# Recognizing a mixed helix and sheet surface on an RNase P protein

A surface that mixes hydrocarbon with polar groups poses a double problem: a binder must cover the greasy side chains without stranding the charges and hydrogen-bonding groups among them. The protein component of ribonuclease P from Francisella tularensis offered such a surface, where a helix bearing both hydrophobic and charged residues lay beside β-strands and a short loop.

Target sequence: NILDKSEIQQAFDSVENKLRTLHFTFLLAKRNIKDPGLCVILTKKYIKKATKRNLCRRIIKESFLLHKDLLDHKSLIVLSKKT

Starting design, a 90-residue minibinder: EEEEDEEELKEAEKILKALGFDVEEIEAIIEEMAEAFQLIARYTGDKKKRKKMTGYKKTYKIRVLKAIIRFIKKDDDDDDDDDDDDDKDG

The binder approached with its second and third helices. Helix 2 ran across the target's T21–F24 segment, strands and helix, while helix 3 lay along the target helix. Each candidate was compared with the parent sequence, meaning the best design up to that point, and all mutations were in the binder. Every structure here was computed, and every outcome was estimated from the modelled interface rather than measured.

## 1. I30T, E32K and Y43L

With I30T, E32K and Y43L, the binder was predicted to bind much more weakly. In helix 2, E32 had hydrogen-bonded to the target's T21 and H23 and to the backbone of L22 and H23. Lysine, which cannot accept hydrogen bonds, found no lasting partner. L43 kept target N17 but lost the tyrosine's contact with L28 and hydrogen bond to E16, while position 30 grazed I59 either way. The loss at position 32 seemed the likeliest cause, though it was not isolated.

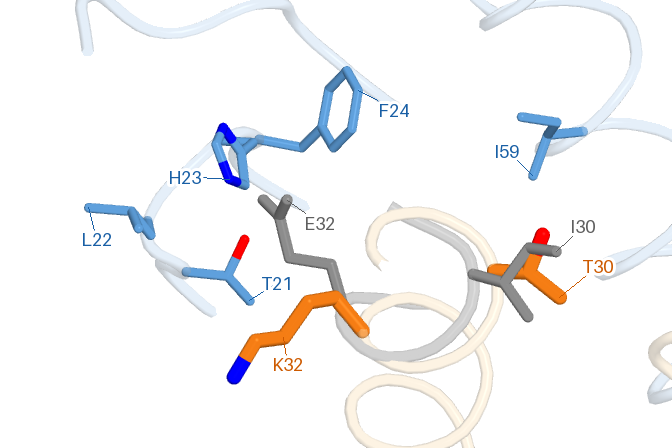
E32K and I30T near target T21, L22, H23, F24 and I59, with old side chains in gray, new ones in orange and target residues in blue. Here and below, any dashes link polar atoms that lie close in one sampled model; the text counts only contacts that most of the models share.

## 2. I40E, A41L and A67G

The predicted effect of I40E, A41L and A67G was strongly negative. In helix 2, E40 still met target L28, but now set a carboxylate against hydrocarbon, and L41 touched L70 as alanine had. G67 nearly lost target E62, and glycine also tends to loosen helices. Binder E32 and Y43 lost hydrogen bonds to the target's L22 backbone and E16, suggesting a wider disturbance.

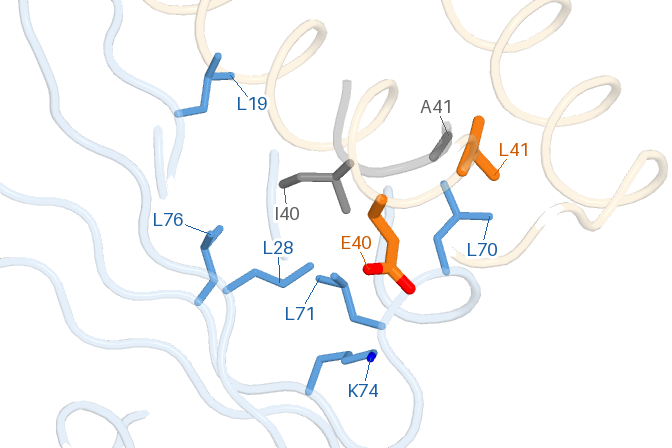
I40E and A41L among target L19, L28, L70, L71 and L76.

## 3. I26Y, E32S and K49N

I26Y, E32S and K49N were predicted to weaken binding greatly. Serine at 32 only brushed the target's T21–F24 segment, apparently too short to reproduce the glutamate's hydrogen bonds. In a binder loop, N49 retained target L70 but gave up the lysine's salt bridge to D72 and hydrogen bond to the D69 backbone. Y26 reached I59 as well as L55, a gain that did not make up the difference.

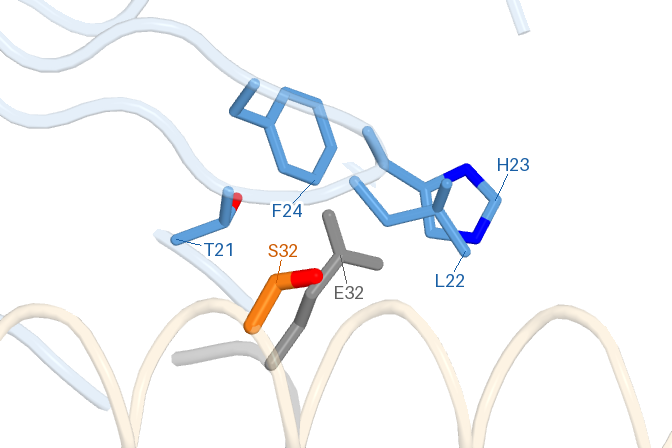
E32S beside target T21, L22, H23 and F24.

## 4. Y43M, R63H and V64I

The candidate carrying Y43M, R63H and V64I was predicted to bind more tightly and became the parent sequence. In helix 3, I64 kept the valine's contacts with target I59 and E62 and extended to S63 and L66, so its extra carbon plausibly filled space along the target helix. H63 lay against L66, as arginine had. M43 held N17 but lost E16 and L28, and binder Y60 lost its hydrogen bond to S63, so neither tyrosine's hydrogen bond appeared essential.

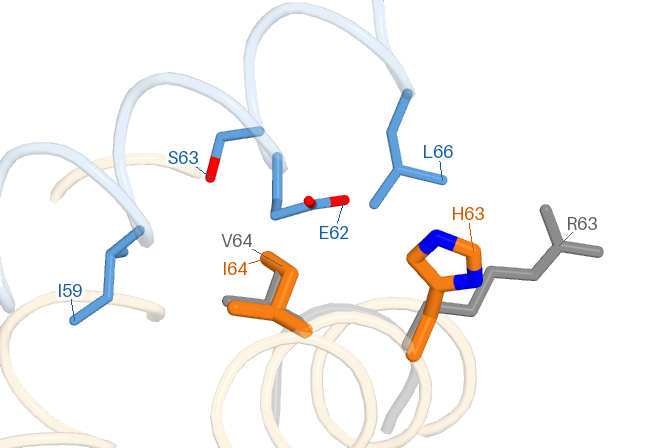
V64I and R63H against target I59, E62, S63 and L66.

## 5. F21Y, F37M and I68V

F21Y, F37M and I68V left predicted binding about the same, and the parent sequence was retained. The F37 ring in helix 2 had spanned target S63, F64, H67, L70 and L76, whereas methionine reached only H67 and L70. The shorter V68 drew back from L55 and I59, and loop residue 21 still rested on L55. The contacts did not explain why thinner packing cost so little.

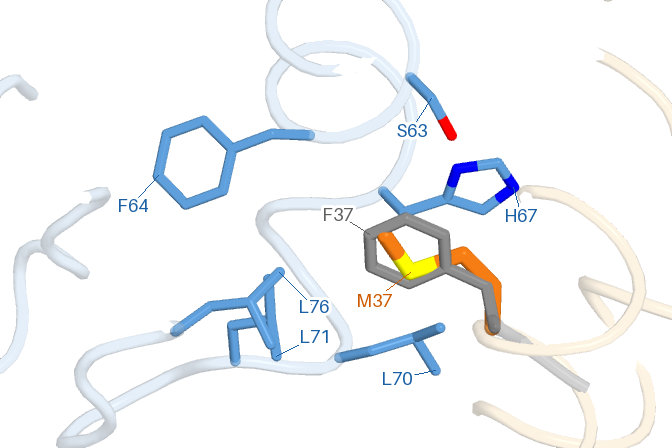
F37M among target S63, F64, H67, L70 and L76.

## 6. E25I, I26M and M53I

E25I, I26M and M53I were predicted to weaken binding. Near the start of helix 2, E25 had formed a salt bridge with target K52, which isoleucine could not replace. M26 added I59 to its contact with L55, and I53 in helix 3 kept H67 and L70. The missing charge pair may have mattered, but binder M33, I64 and I68 also slipped away from target F24, I59 and L55, respectively.

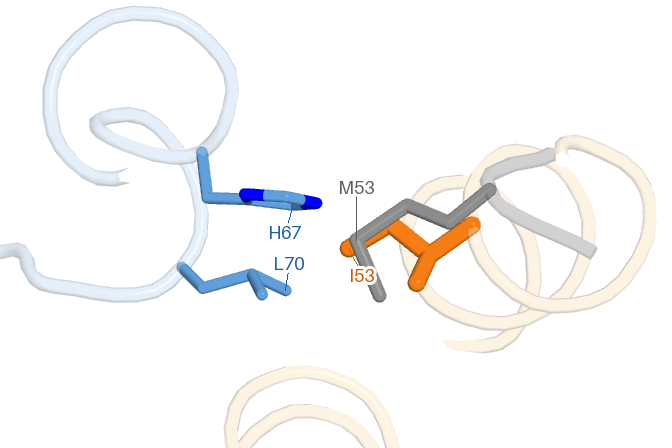
M53I beside target H67 and L70.

## 7. K10R, M33V and M53S

For K10R, M33V and M53S, the predicted effect was roughly neutral. Midway along helix 2, M33 had reached between the target's sheet and helix to F24, F26, I60 and S63. Valine kept F24 and I60 and picked up I59 in place of the others. S53 let go of H67 and L70, suggesting that this methionine was dispensable, and position 10 stayed off the interface.

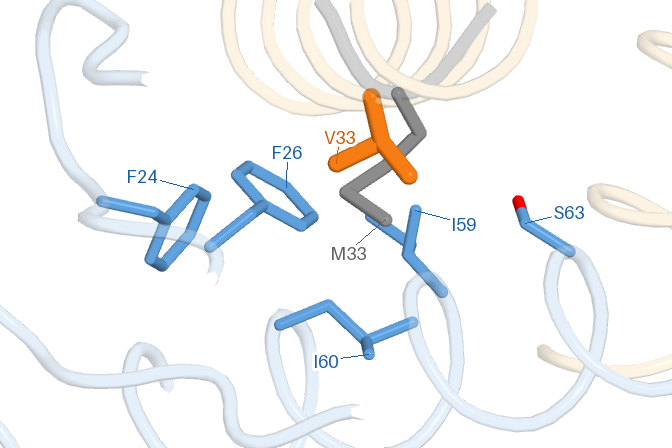
M33V among target F24, F26, I59, I60 and S63.

## 8. I29L and G90Q

I29L and G90Q made little difference to predicted binding. Leucine in helix 2 met the same target residues as isoleucine, H23, F24 and I59, so this spot seemed to accept either branching pattern. Q90, at the binder's C terminus, did not engage the target.

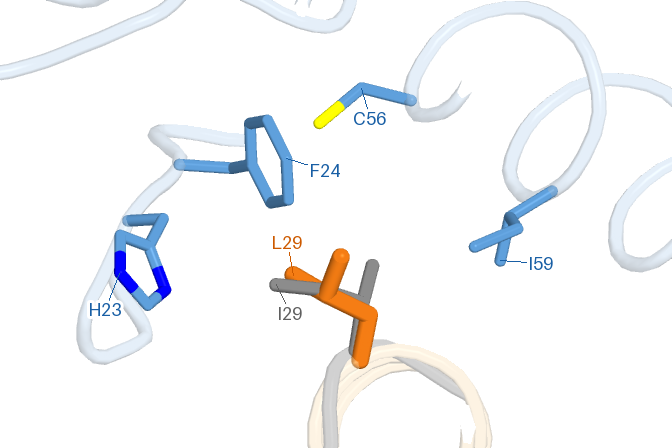
I29L near target H23, F24, C56 and I59.

## 9. Y60M and F71R

With Y60M and F71R, both in helix 3, the binder was predicted to bind about as tightly as the parent sequence. M60 kept target H67 but lost L66. R71 stayed against R58 and formed a salt bridge with E62, yet brought its positive charge close to R58 and K61. Attraction and repulsion may have offset one another.

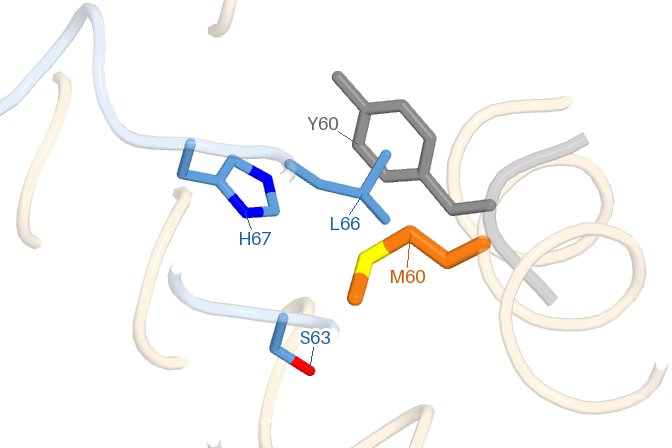
Y60M near target S63, L66 and H67.

## 10. A41R and Y60M

A41R and Y60M were predicted to strengthen binding, and both passed into the parent sequence. R41 lay against target L70, perhaps covering it with its aliphatic stem while leaving the charge in water. M60 again touched only H67, and nearby binder Y56 gained a hydrogen bond to that histidine, although F37 lost target F64 and L70. Y60M had given no gain alongside F71R, which hinted at a role for R41 without establishing one.

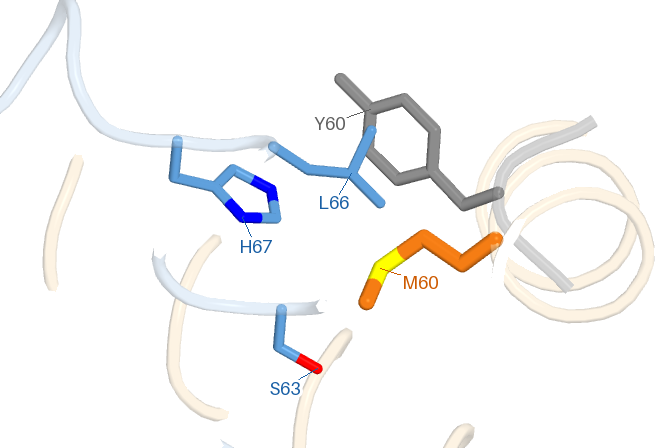
Y60M beside target S63, L66 and H67.

## 11. M33V and A67S

The predicted effect of M33V with A67S was negative. V33 touched target F24 and I59, giving up F26, I60 and S63. In helix 3, S67 added a hydrogen bond to E62, but binder I64 lost its hold on E62 and S63. The new polar contact may have been too little to repay the looser packing.

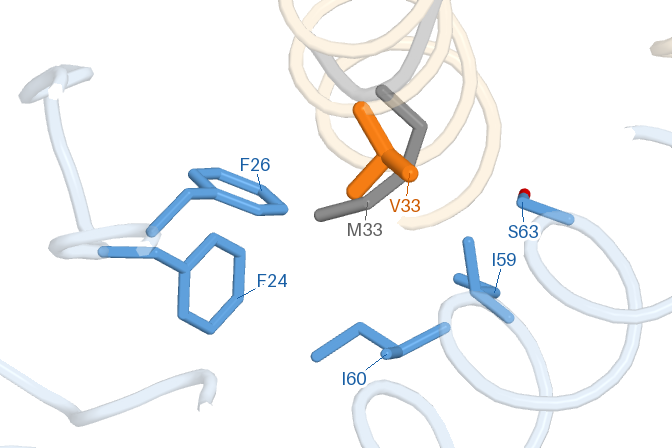
M33V near target F24, F26, I59, I60 and S63.

## 12. A67S, K73E and D79L

A67S, K73E and D79L produced no appreciable change in predicted binding. Positions 73 and 79 lay clear of the target, making this a fairly direct look at S67. It again hydrogen-bonded to target E62, while binder I64 lost S63 and I40 lost L28. Serine appeared tolerable here, with no net benefit.

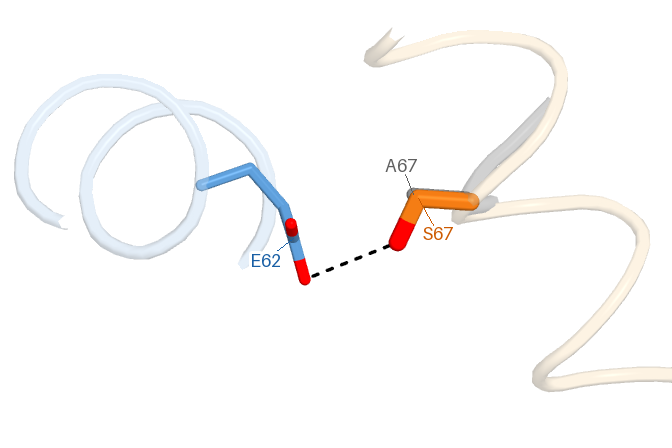
A67S beside target E62.

## 13. E11Q, M33V and K73E

Predicted binding held about level with E11Q, M33V and K73E. Only position 33 touched the target, and valine again settled on F24 and I59. Binder I29, I30 and F37 gained contacts with target C56, I59 and F64, respectively, which may have compensated for the shorter side chain. Thus M33V and A67S each seemed tolerable apart, despite the predicted loss when they were paired.

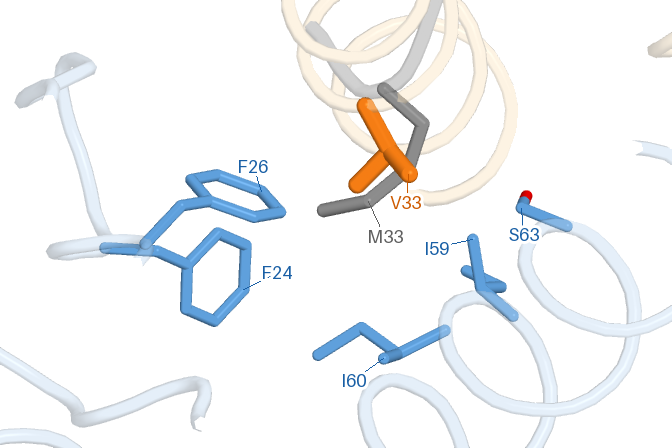
M33V with target F24, F26, I59, I60 and S63.

## 14. M33V, F37P and H63F

M33V, F37P and H63F were predicted to weaken binding severely, and the binder could not be placed on the target with any confidence. F37 had contacted target S63, H67 and L76, and H63 had rested on L66. Proline lacks the amide hydrogen that a helix needs, so P37 probably distorted helix 2 as well as removing the aromatic ring. Without a reliable structure, this remained an inference, and a contribution from F63 could not be excluded.

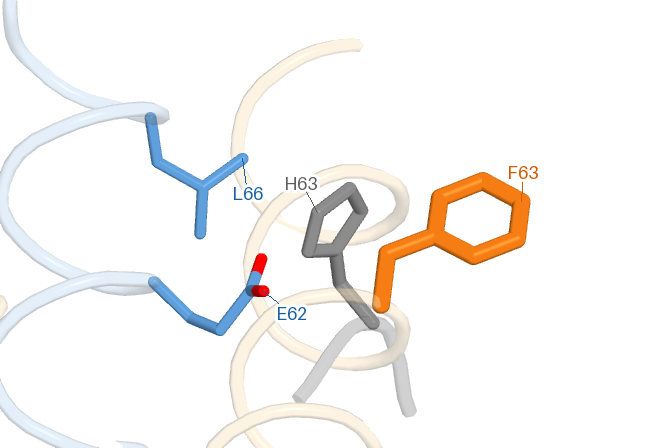
H63F near target E62 and L66, with the variant laid onto the earlier design's pose.

## 15. E3A, M33V and D83P

The combination of E3A, M33V and D83P was predicted to leave binding essentially unchanged. V33 once more met target F24 and I59, with the same added contacts from its neighbours. Positions 3 and 83, in helices 1 and 4, made no lasting contact with the target, which probably explained why even proline was accepted at 83.

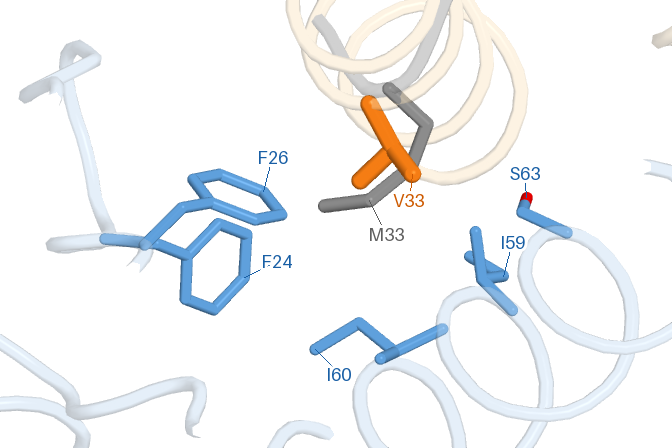
M33V amid target F24, F26, I59, I60 and S63.

## 16. Q38E and K88D

Q38E and K88D had a negligible predicted effect. Neither position, one in helix 2 and the other in the tail, engaged the target before or after mutation. Added negative charge with no nearby partner seemed to offer nothing.

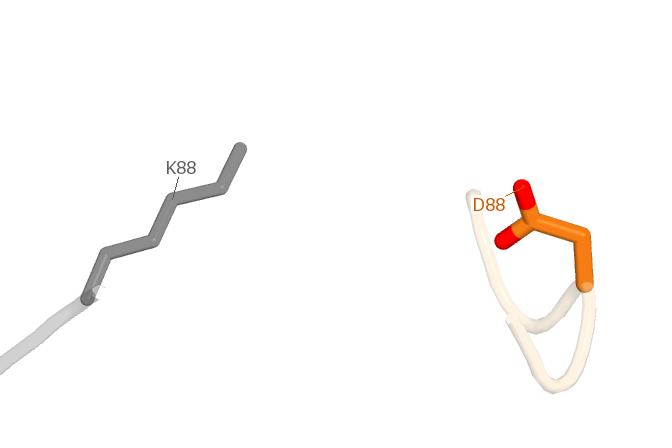
K88D, with the old binder laid onto the new pose and no target residue close enough to be drawn.

## 17. E32F, R41H and H63F

The binder bearing E32F, R41H and H63F was predicted to bind far more weakly. F32 lay against target T21, H23, F24 and F26 but made none of the glutamate's hydrogen bonds, suggesting that covering this loop was no substitute for pairing with its polar groups. H41 and F63 kept the contacts with L70 and L66, though either could have shared in the loss.

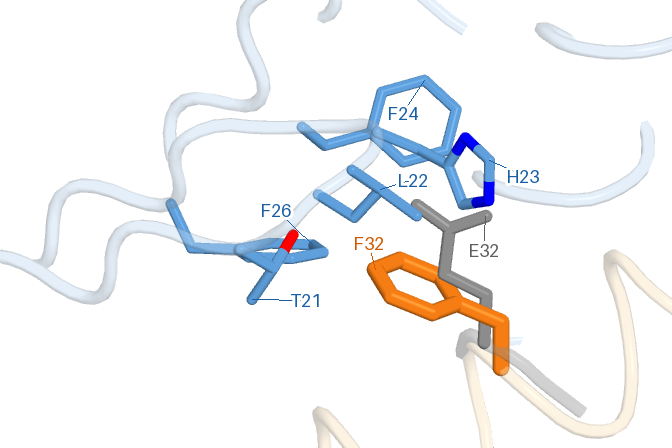
E32F against target T21, L22, H23, F24 and F26.

## What the target asked of a binder

Candidate 10 was the best design overall. It carried A41R, Y43M, Y60M, R63H and V64I and was predicted to bind more tightly than the starting design, with a confidently modelled interface.

Final sequence: EEEEDEEELKEAEKILKALGFDVEEIEAIIEEMAEAFQLIRRMTGDKKKRKKMTGYKKTMKIHILKAIIRFIKKDDDDDDDDDDDDDKDG

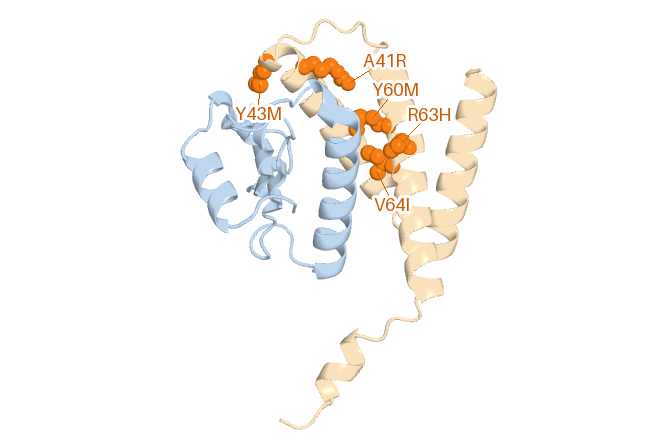
The final complex, with the target in pale blue, the binder in pale orange and side chains that differ from the start as orange spheres.

The predictions favored a polar anchor beside a broad hydrophobic face. The anchor was glutamate at binder position 32, hydrogen-bonded to the target's T21–H23 loop. Every candidate that replaced it had far weaker predicted binding, although each carried other mutations. Keeping E25 paired with target K52 was also favored, on thinner evidence.

Binder I26, I29, M33, A36, F37, L39 and I40 formed the hydrophobic face, covering the target's strands and helix. It tolerated leucine at 29, methionine at 37 and usually valine at 33. Along the target helix, the favored arrangement placed I64 against I59, E62, S63 and L66, a small alanine or serine at 67 against E62, and R41 against L70. M43, M60 and H63 accompanied the predicted gains, but no single mutation could be credited.

The predictions argued against proline at 37, and more tentatively against a charge at 40, glycine at 67, phenylalanine at 63, or V33 together with S67. Mutations away from the interface brought no predicted gain.